The starting design was a nanobody against ClpS, the ATP-dependent Clp protease adapter protein, from Oscillatoriales.

Target sequence: MSVETLEKRSTVRKLAPRYRVLLHNDEFNSMEYVVQTLMQTIPSLTQPQAVSIMMEAHTNGIALVIICAQEHAEFYCETLKNHGLTSTIEPDE

Starting nanobody: QVQLQESGGGLVQAGGSLRLSCAASGSTSGIIKSGWYRQAPGKEREFVAAIYSDGSTGYADSVKGRFTISRDNAKNTVYLQMNSLKPEDTAVYYCAVGELRGIITTYWGQGTQVTVSS

The predicted pose of the binder on its target:
């Protein structure tokens, strides 16, 4: 570990605020469409992850998609909405 | 509760235009999404267009550039302008709104028929 790394740990890394991207179940879209759209919008999601997110939204009404920097969260949320999915963001407490 | 009244459907020749309207009444303050979906005979209902409370819009790929969704907040009415219509656009068009209170509750209109003749 470098000295620089230790200094950063001692300040509790004041990173840029992170945001949660949420997917809401809205009964409008088929399960297959939701999975496909998640994967197209967020390239880091694997198919099993996208299926799990879709199933959680279907079962519980809401699912966490990803936690990321604000600019990425806004982009993902907007892109999901552009494809007819229902998405919101909120600060990651 | 929310009540939805659709209008503007009909018969039109290919290449023509129609404008659908969806007037919302009742308790509308919690609506975060309003949109249009369609169902052709023998097919599943599919997304067409949506407008969100923050002004964002979304469209199905098959209608991008031809259809425009808009909203008149004073009238609680959402419009779908459909241009360059094709026979493949023939369907019953449904207005729907999503109200967010913890989870989404969906309200549907009765549907309006759009028929595009070749």
């Amino acid at each position: 570990m470098s000295v620089e790394t230790l200094e950063k740990r001692s300040t509790v890394r004041k990173l840029a605020p992170r945001y949660r991207v949420l997917l809401h179940n809205d009964e409008f879209n088929s399960m297959e469409y939701v999975v496909q759209t998640l994967m197209q919008t967020i390239p880091s999601l694997t198919q099993p992850q996208a299926v799990s997110i879709m199933m959680e939204a279907h079962t519980n009404g809401i699912a966490l998609v990803i936690i990321c920097a604000q600019e990425h969260a806004e982009f993902y949320c907007e892109t999901l909405k552009n494809h007819g999915l229902t998405s919101t963001i909120e600060p990651d407490e | 509760q929310v009540q939805l009244q659709e209008s503007g459907g009909g018969l039109v020749q290919a290449g023509g235009s129609l404008r659908l309207s969806c007037a919302a009444s009742g308790s509308t303050s919690g609506i975060i999404k309003s949109g249009w979906y369609r169902q052709a005979p023998g097919k599943e209902r599919e997304f067409v267009a949506a407008i969100y409370s923050d002004g964002s819009t979304g469209y199905a790929d098959s209608v991008k550039g031809r259809f425009t969704i808009s909203r008149d907040n004073a009238k609680n009415t959402v419009y779908l302008q459909m241009n360059s219509l094709k026979p493949e656009d023939t369907a019953v068009y449904y207005c729907a709104v999503g109200e967010l209170r913890g989870i989404i509750t969906t309200y549907w209109g009765q549907g309006t028929q759009v028929t595009v003749s070749s």

Every structure here, and every gain, loss or tie in binding, was computed rather than measured. Numbering runs sequentially along each chain, without an antibody scheme.

In CDR1, binder Lys33 formed a salt bridge with target Asp26 and hydrogen-bonded to Thr86 and the Gly84 backbone. CDR2 lay along the target's Glu78 to Leu85 stretch, and CDR3 residues Leu100 and Ile104 rested on target His24. From the framework, Tyr37 and Trp108 met target Phe28, while Phe47 covered His83 and Gly84.

## Round 1

Think of Y52H, G98R and I104G together as a large predicted downgrade to binding. The variant had no reliable pose. Binder Tyr52 had hydrogen-bonded to the backbone of target Lys81 and Leu85, Ile104 had covered target His24 and Thr86, and Gly98 had made no lasting contact. Lost packing may have mattered, but the mutations could not be separated.

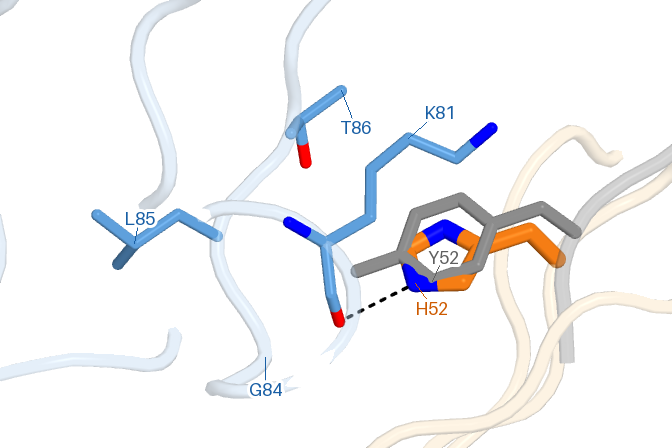
Y52H near target Lys81, Gly84, Leu85 and Thr86, with the old side chain gray, the new one orange and target residues blue. Throughout, dashed lines are the polar contacts of just the one model drawn; some don't hold up in repeat predictions, and the text doesn't count them.

## Round 2

The binder received S56R, T57S and I104F, and predicted binding declined. No convincing complex emerged. Binder Ser56 had hydrogen-bonded to target Glu78 and Lys81, while Thr57 only grazed the surface. Arginine beside that lysine, or a rigid ring at 104, may have fitted poorly.

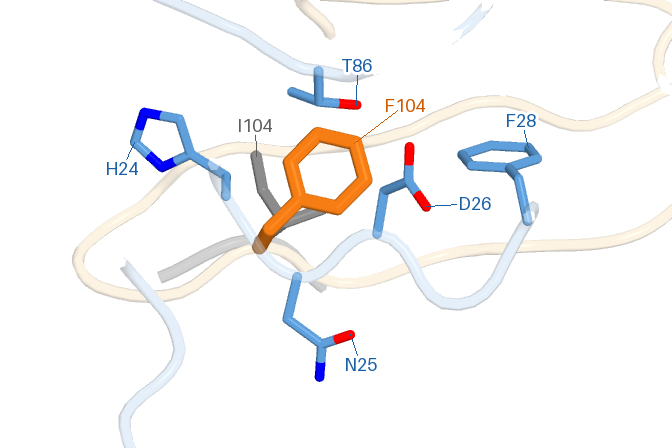
I104F beside target His24 to Asp26, Phe28 and Thr86.

## Round 3

Through D54Y, the binder's modelled affinity fell sharply. Asp54 in CDR2 had paired with target Lys81, though it also sat near the like charge of Glu78. Tyrosine removed the charge and added bulk; without a dependable pose, the cause stayed uncertain.

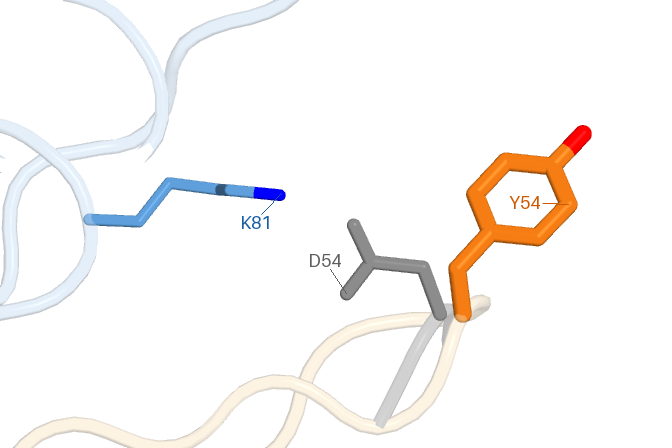
D54Y with target Lys81.

## Round 4

Taken together, K33R, Y52F and I103F were a predicted upgrade, and all were carried forward. Binder Arg33 gave up the Asp26 salt bridge but kept the hydrogen bonds to target Gly84 and Thr86 and lay against Phe28, as arginine's flat guanidinium group can. Phe52 exchanged hydrogen bonds for packing against target Lys81, Leu85 and Thr86.

In CDR3, where Ile103 had hardly reached the target, Phe103 spread over Asn25, Thr59, Asn60 and Gly61. Binder Ile104 also gained a backbone hydrogen bond to Asn25. Broader packing plausibly helped, though no single mutation could take the credit.

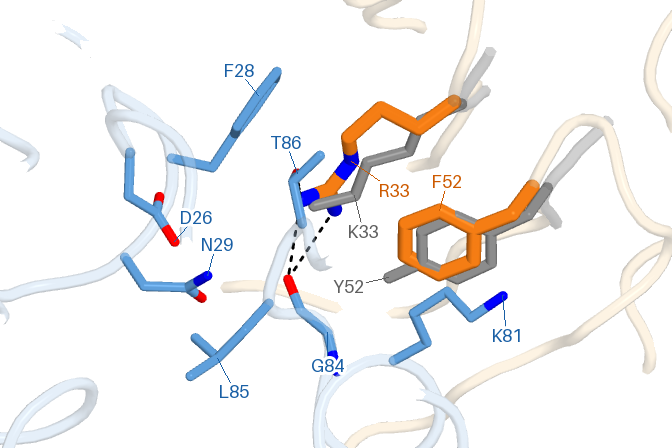
K33R and Y52F among target Asp26, Phe28, Asn29, Lys81 and Gly84 to Thr86.

## Round 5

The next mutations were R33Q, F52E and L100Q, and computed binding dropped steeply below the best design so far. The variant could not be placed reliably. Polar groups replaced the binder's Phe52 ring and the Leu100 that lay on target His24, and position 33 lost its guanidinium, probably weakening several patches at once.

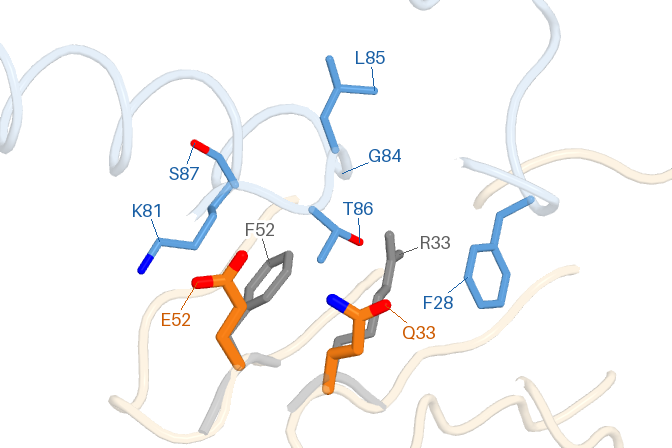
F52E and R33Q laid onto the earlier pose, near target Phe28, Lys81 and Gly84 to Ser87.

## Round 6

With G58L, expected affinity fell a long way, and no trustworthy pose remained. Binder Gly58 had only brushed target Lys81 and Asn82. The chain may have passed too close to that helix to leave room for leucine.

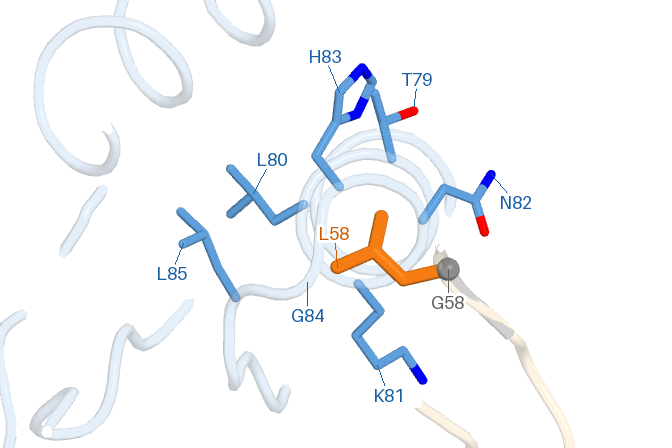
G58L laid onto the earlier pose, against target Thr79 to Leu85.

## Round 7

G98D amounted to a major downgrade in predicted binding. Binder Gly98, near the base of CDR3, had just grazed target Phe28, and the variant found no settled pose. The loop perhaps depended on glycine's small size or backbone freedom.

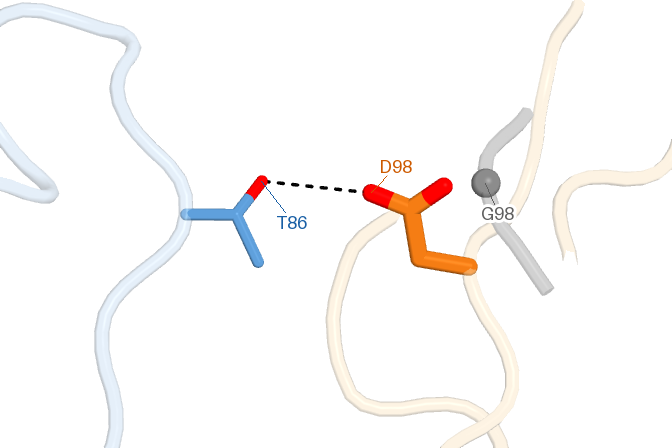
G98D with target Thr86.

## Round 8

T105E was made in CDR3, and the computed outcome was a large improvement, so it was kept. Neither threonine nor glutamate held a steady target contact. Elsewhere, binder Tyr37 gained packing and a hydrogen bond with target Asn29, and the Thr57 backbone bonded to target Asn82. The effect was apparently indirect, and the contacts did not reveal how it arose.

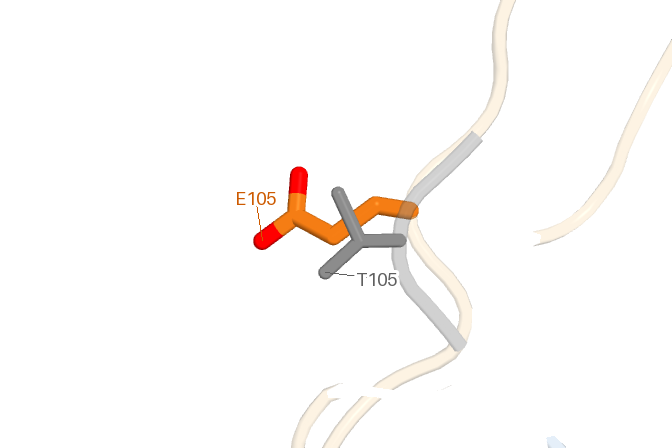
T105E, with no target residue close enough to draw.

## Round 9

Under D54L, modelled affinity fell far below the best design so far. The salt bridge to target Lys81 disappeared, and leucine made no lasting contact. Binder Ser56 lost its Glu78 hydrogen bond and Lys81 packing, and Thr57 its bond to Asn82. As with tyrosine, a bulky side chain here may have unsettled CDR2.

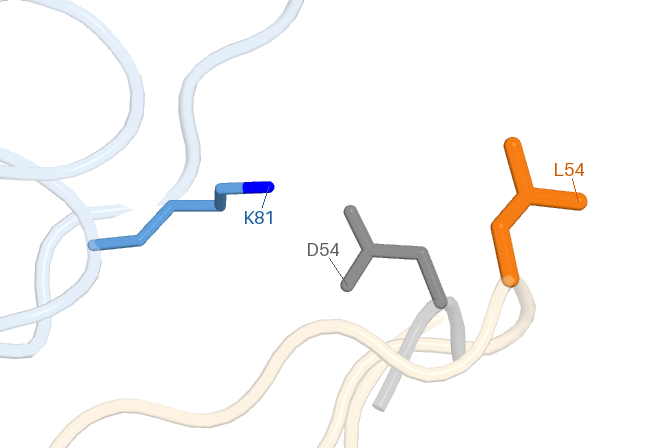
D54L with target Lys81.

## Round 10

The pair E99R and T106S counted as a predicted upgrade and was carried forward. Binder position 99 stayed without a steady contact. Ser106 kept threonine's packing on target Glu27 and Phe28 and added backbone and side-chain hydrogen bonds to Glu27, possibly because the smaller residue sat more easily.

Binder Phe47 gained packing on target Asn82, while Phe52 lost Leu85 and Ser56 lost Glu78. The Asp54 salt bridge went too, which suggested it was dispensable.

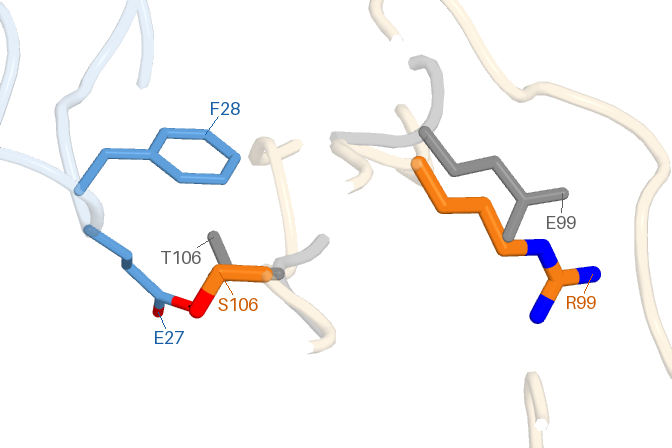
T106S and E99R, with target Glu27 and Phe28.

## Round 11

R33V and G58S were introduced, and predicted binding declined heavily, with no credible pose. Valine could not supply binder Arg33's hydrogen bonds to target Gly84 and Thr86, and even serine may have crowded position 58. Either could have been responsible.

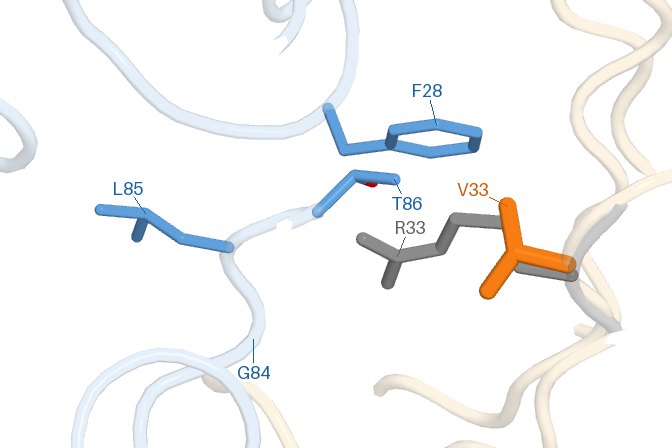
R33V laid onto the earlier pose, near target Phe28 and Gly84 to Thr86.

## Round 12

Through G58I and F103Q, computed affinity fell steeply. The pose was again unresolved. Glutamine removed the binder's ring from target Asn25 and Thr59 to Gly61, but isoleucine at 58, resembling the earlier leucine, might alone have sufficed.

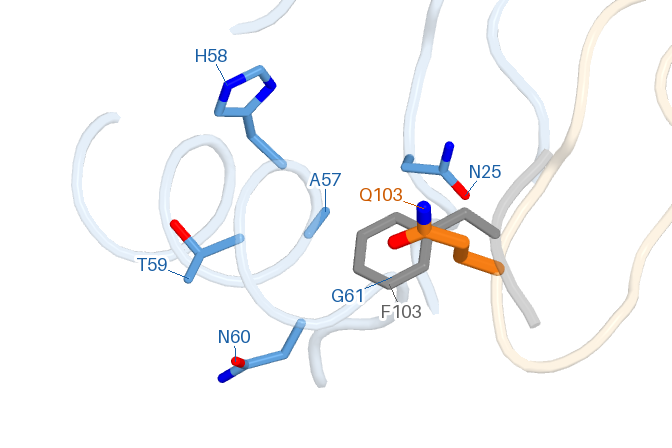
F103Q beside target Asn25 and Ala57 to Gly61.

## Round 13

Think of F52W with S56Y as a predicted downgrade. Binder Trp52 kept target Lys81 but lost Thr86. Tyr56 traded serine's hydrogen bond to Lys81 for one to Asn82 and packed against Glu78 and Lys81, and the Asp54 salt bridge returned. These gains did not pay off, perhaps because the larger rings fitted less snugly.

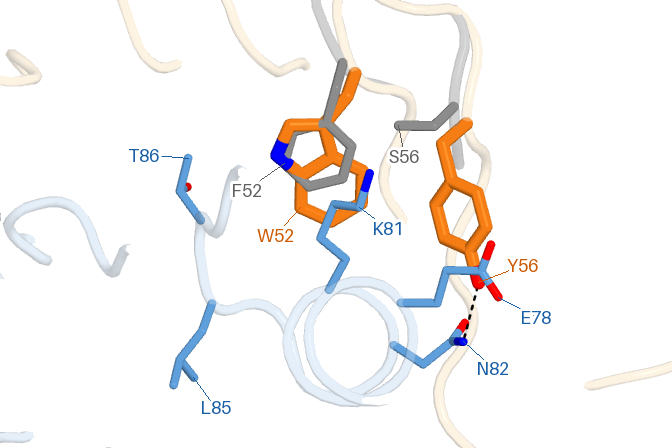
F52W and S56Y near target Glu78, Lys81, Asn82, Leu85 and Thr86.

## Round 14

The change was G98N, and the outcome for modelled binding was a large decline, without a dependable pose. Neutral asparagine fared as poorly as aspartate at this binder position beside target Phe28, pointing to size or backbone shape more than charge.

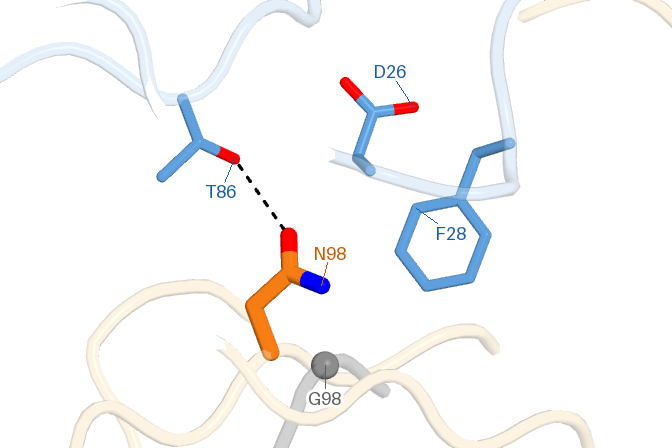
G98N near target Asp26, Phe28 and Thr86.

## Round 15

With I32V, R33L and T57S, expected affinity dropped greatly. Binder positions 32 and 57 had been marginal contacts. Leu33 still lay on target Phe28 but could not hydrogen-bond to Gly84 or Thr86, and binder Tyr37 lost its bond to Asn29. Packing alone seemed insufficient at 33, although the mutation was not isolated.

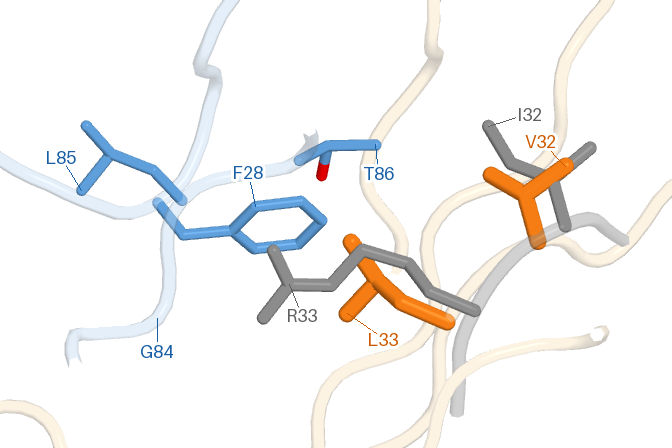
R33L and I32V near target Phe28 and Gly84 to Thr86.

## Round 16

F103V and S106R together were a severe predicted downgrade. Binder Val103 no longer held the target patch that phenylalanine had covered. Arg106 still packed on target Glu27 and Phe28, but lost the hydrogen bonds and formed no salt bridge. Polar contacts regained in CDR2 apparently did not compensate.

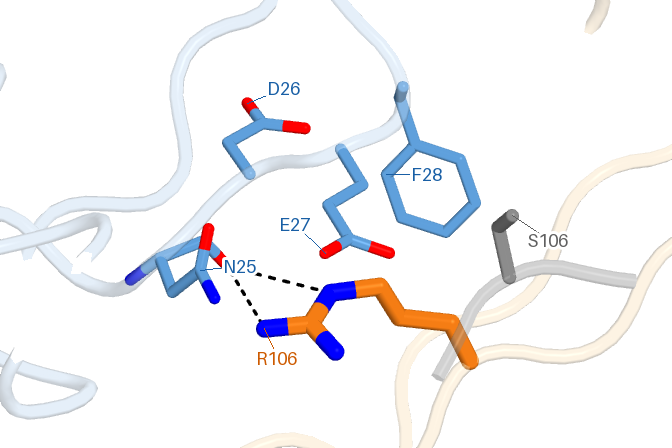
S106R beside target Asn25 to Phe28.

## Round 17

The binder took D54P, F103L and S106G, and computed binding was about unchanged; the best design so far stayed. Pro54, like the aspartate by this stage, had no steady contact. Leu103 retained target Asn25 and Gly61, while Gly106 only skimmed Glu27 and Phe28. The thinner contacts did not explain the tie, but suggested that neither Asp54 nor Ser106's hydrogen bonds were essential.

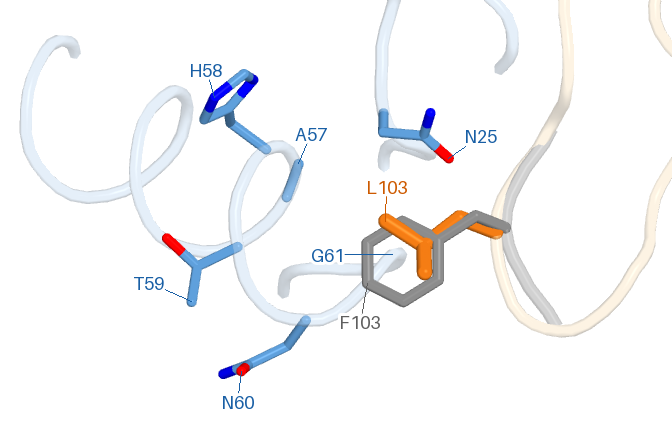
F103L beside target Asn25 and Ala57 to Gly61.

## Round 18

Through F52I, Y59W and F103W, predicted affinity fell sharply. Binder Ile52 scarcely reached target Lys81 and lost Thr86. Trp59 still bonded to target Asn82 through its backbone, and Trp103 extended its coverage to His58. Losing the ring at 52 was a plausible cause, though either tryptophan could have contributed.

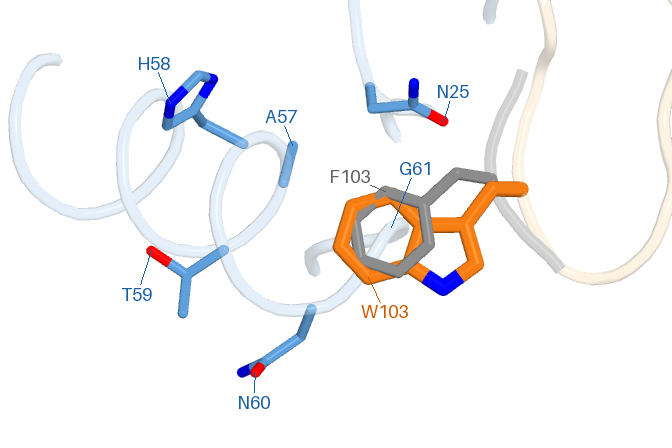
F103W beside target Asn25 and Ala57 to Gly61.

## Round 19

R33S alone was a large downgrade in modelled binding. Serine made only glancing contact with target Phe28 and Thr86, and arginine's hydrogen bonds vanished. Binder Phe47 and Tyr59 lost contacts with target Asn82, and Phe103 with Asn25, suggesting that Arg33 steadied the wider interface.

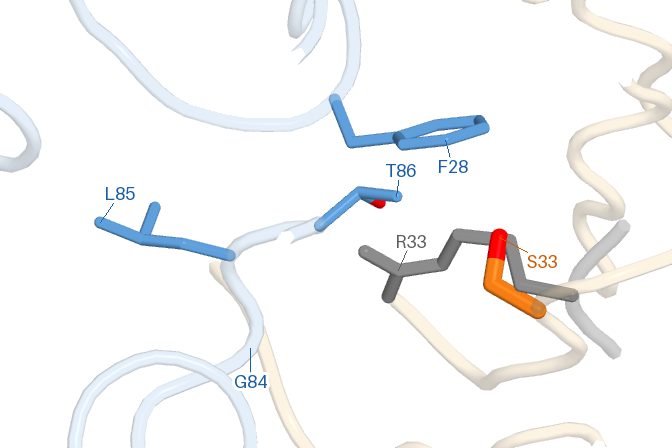
R33S near target Phe28 and Gly84 to Thr86.

## The final design

The best design overall came from round 10 and carried K33R, Y52F, E99R, I103F, T105E and T106S. It had a confident computed interface and was predicted to bind far better than the start.

Final nanobody: QVQLQESGGGLVQAGGSLRLSCAASGSTSGIIRSGWYRQAPGKEREFVAAIFSDGSTGYADSVKGRFTISRDNAKNTVYLQMNSLKPEDTAVYYCAVGRLRGFIESYWGQGTQVTVSS

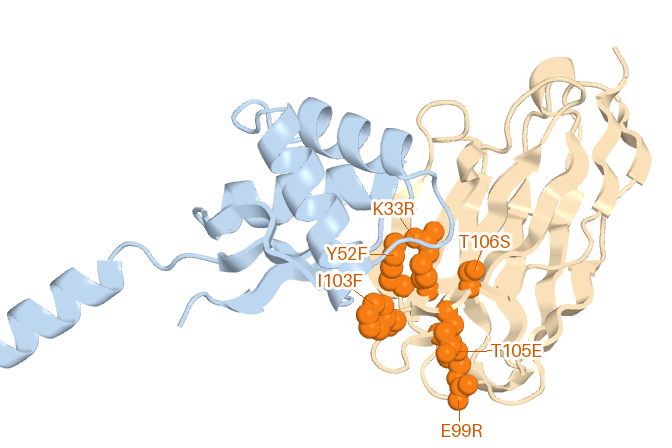
The final complex, with the target pale blue, the binder pale orange and side chains that differ from the start as orange spheres.

The predictions favored a long, positively charged hydrogen-bond donor at binder position 33, with arginine reaching target Gly84 and Thr86 while lying on Phe28. Binder Tyr37, Ala96, Ile104 and Trp108 also packed around Phe28, and Leu100 and Ile104 covered His24. Along target Lys81 to Thr86, the favored arrangement was phenylalanine at binder 47 and 52, with hydrogen bonds from Ser56 and the Tyr59 backbone.

The target's Asn25 and Thr59 to Gly61 patch suited phenylalanine at binder 103, with leucine tolerated in one combination. A small residue suited 106, beside target Glu27, and glutamate was favored at 105 despite making no steady contact.

The predictions argued against short or nonpolar residues at binder 33, tyrosine or leucine at 54, and replacing Gly58 or Gly98, both of which hardly touched the target yet seemed to leave little freedom for change.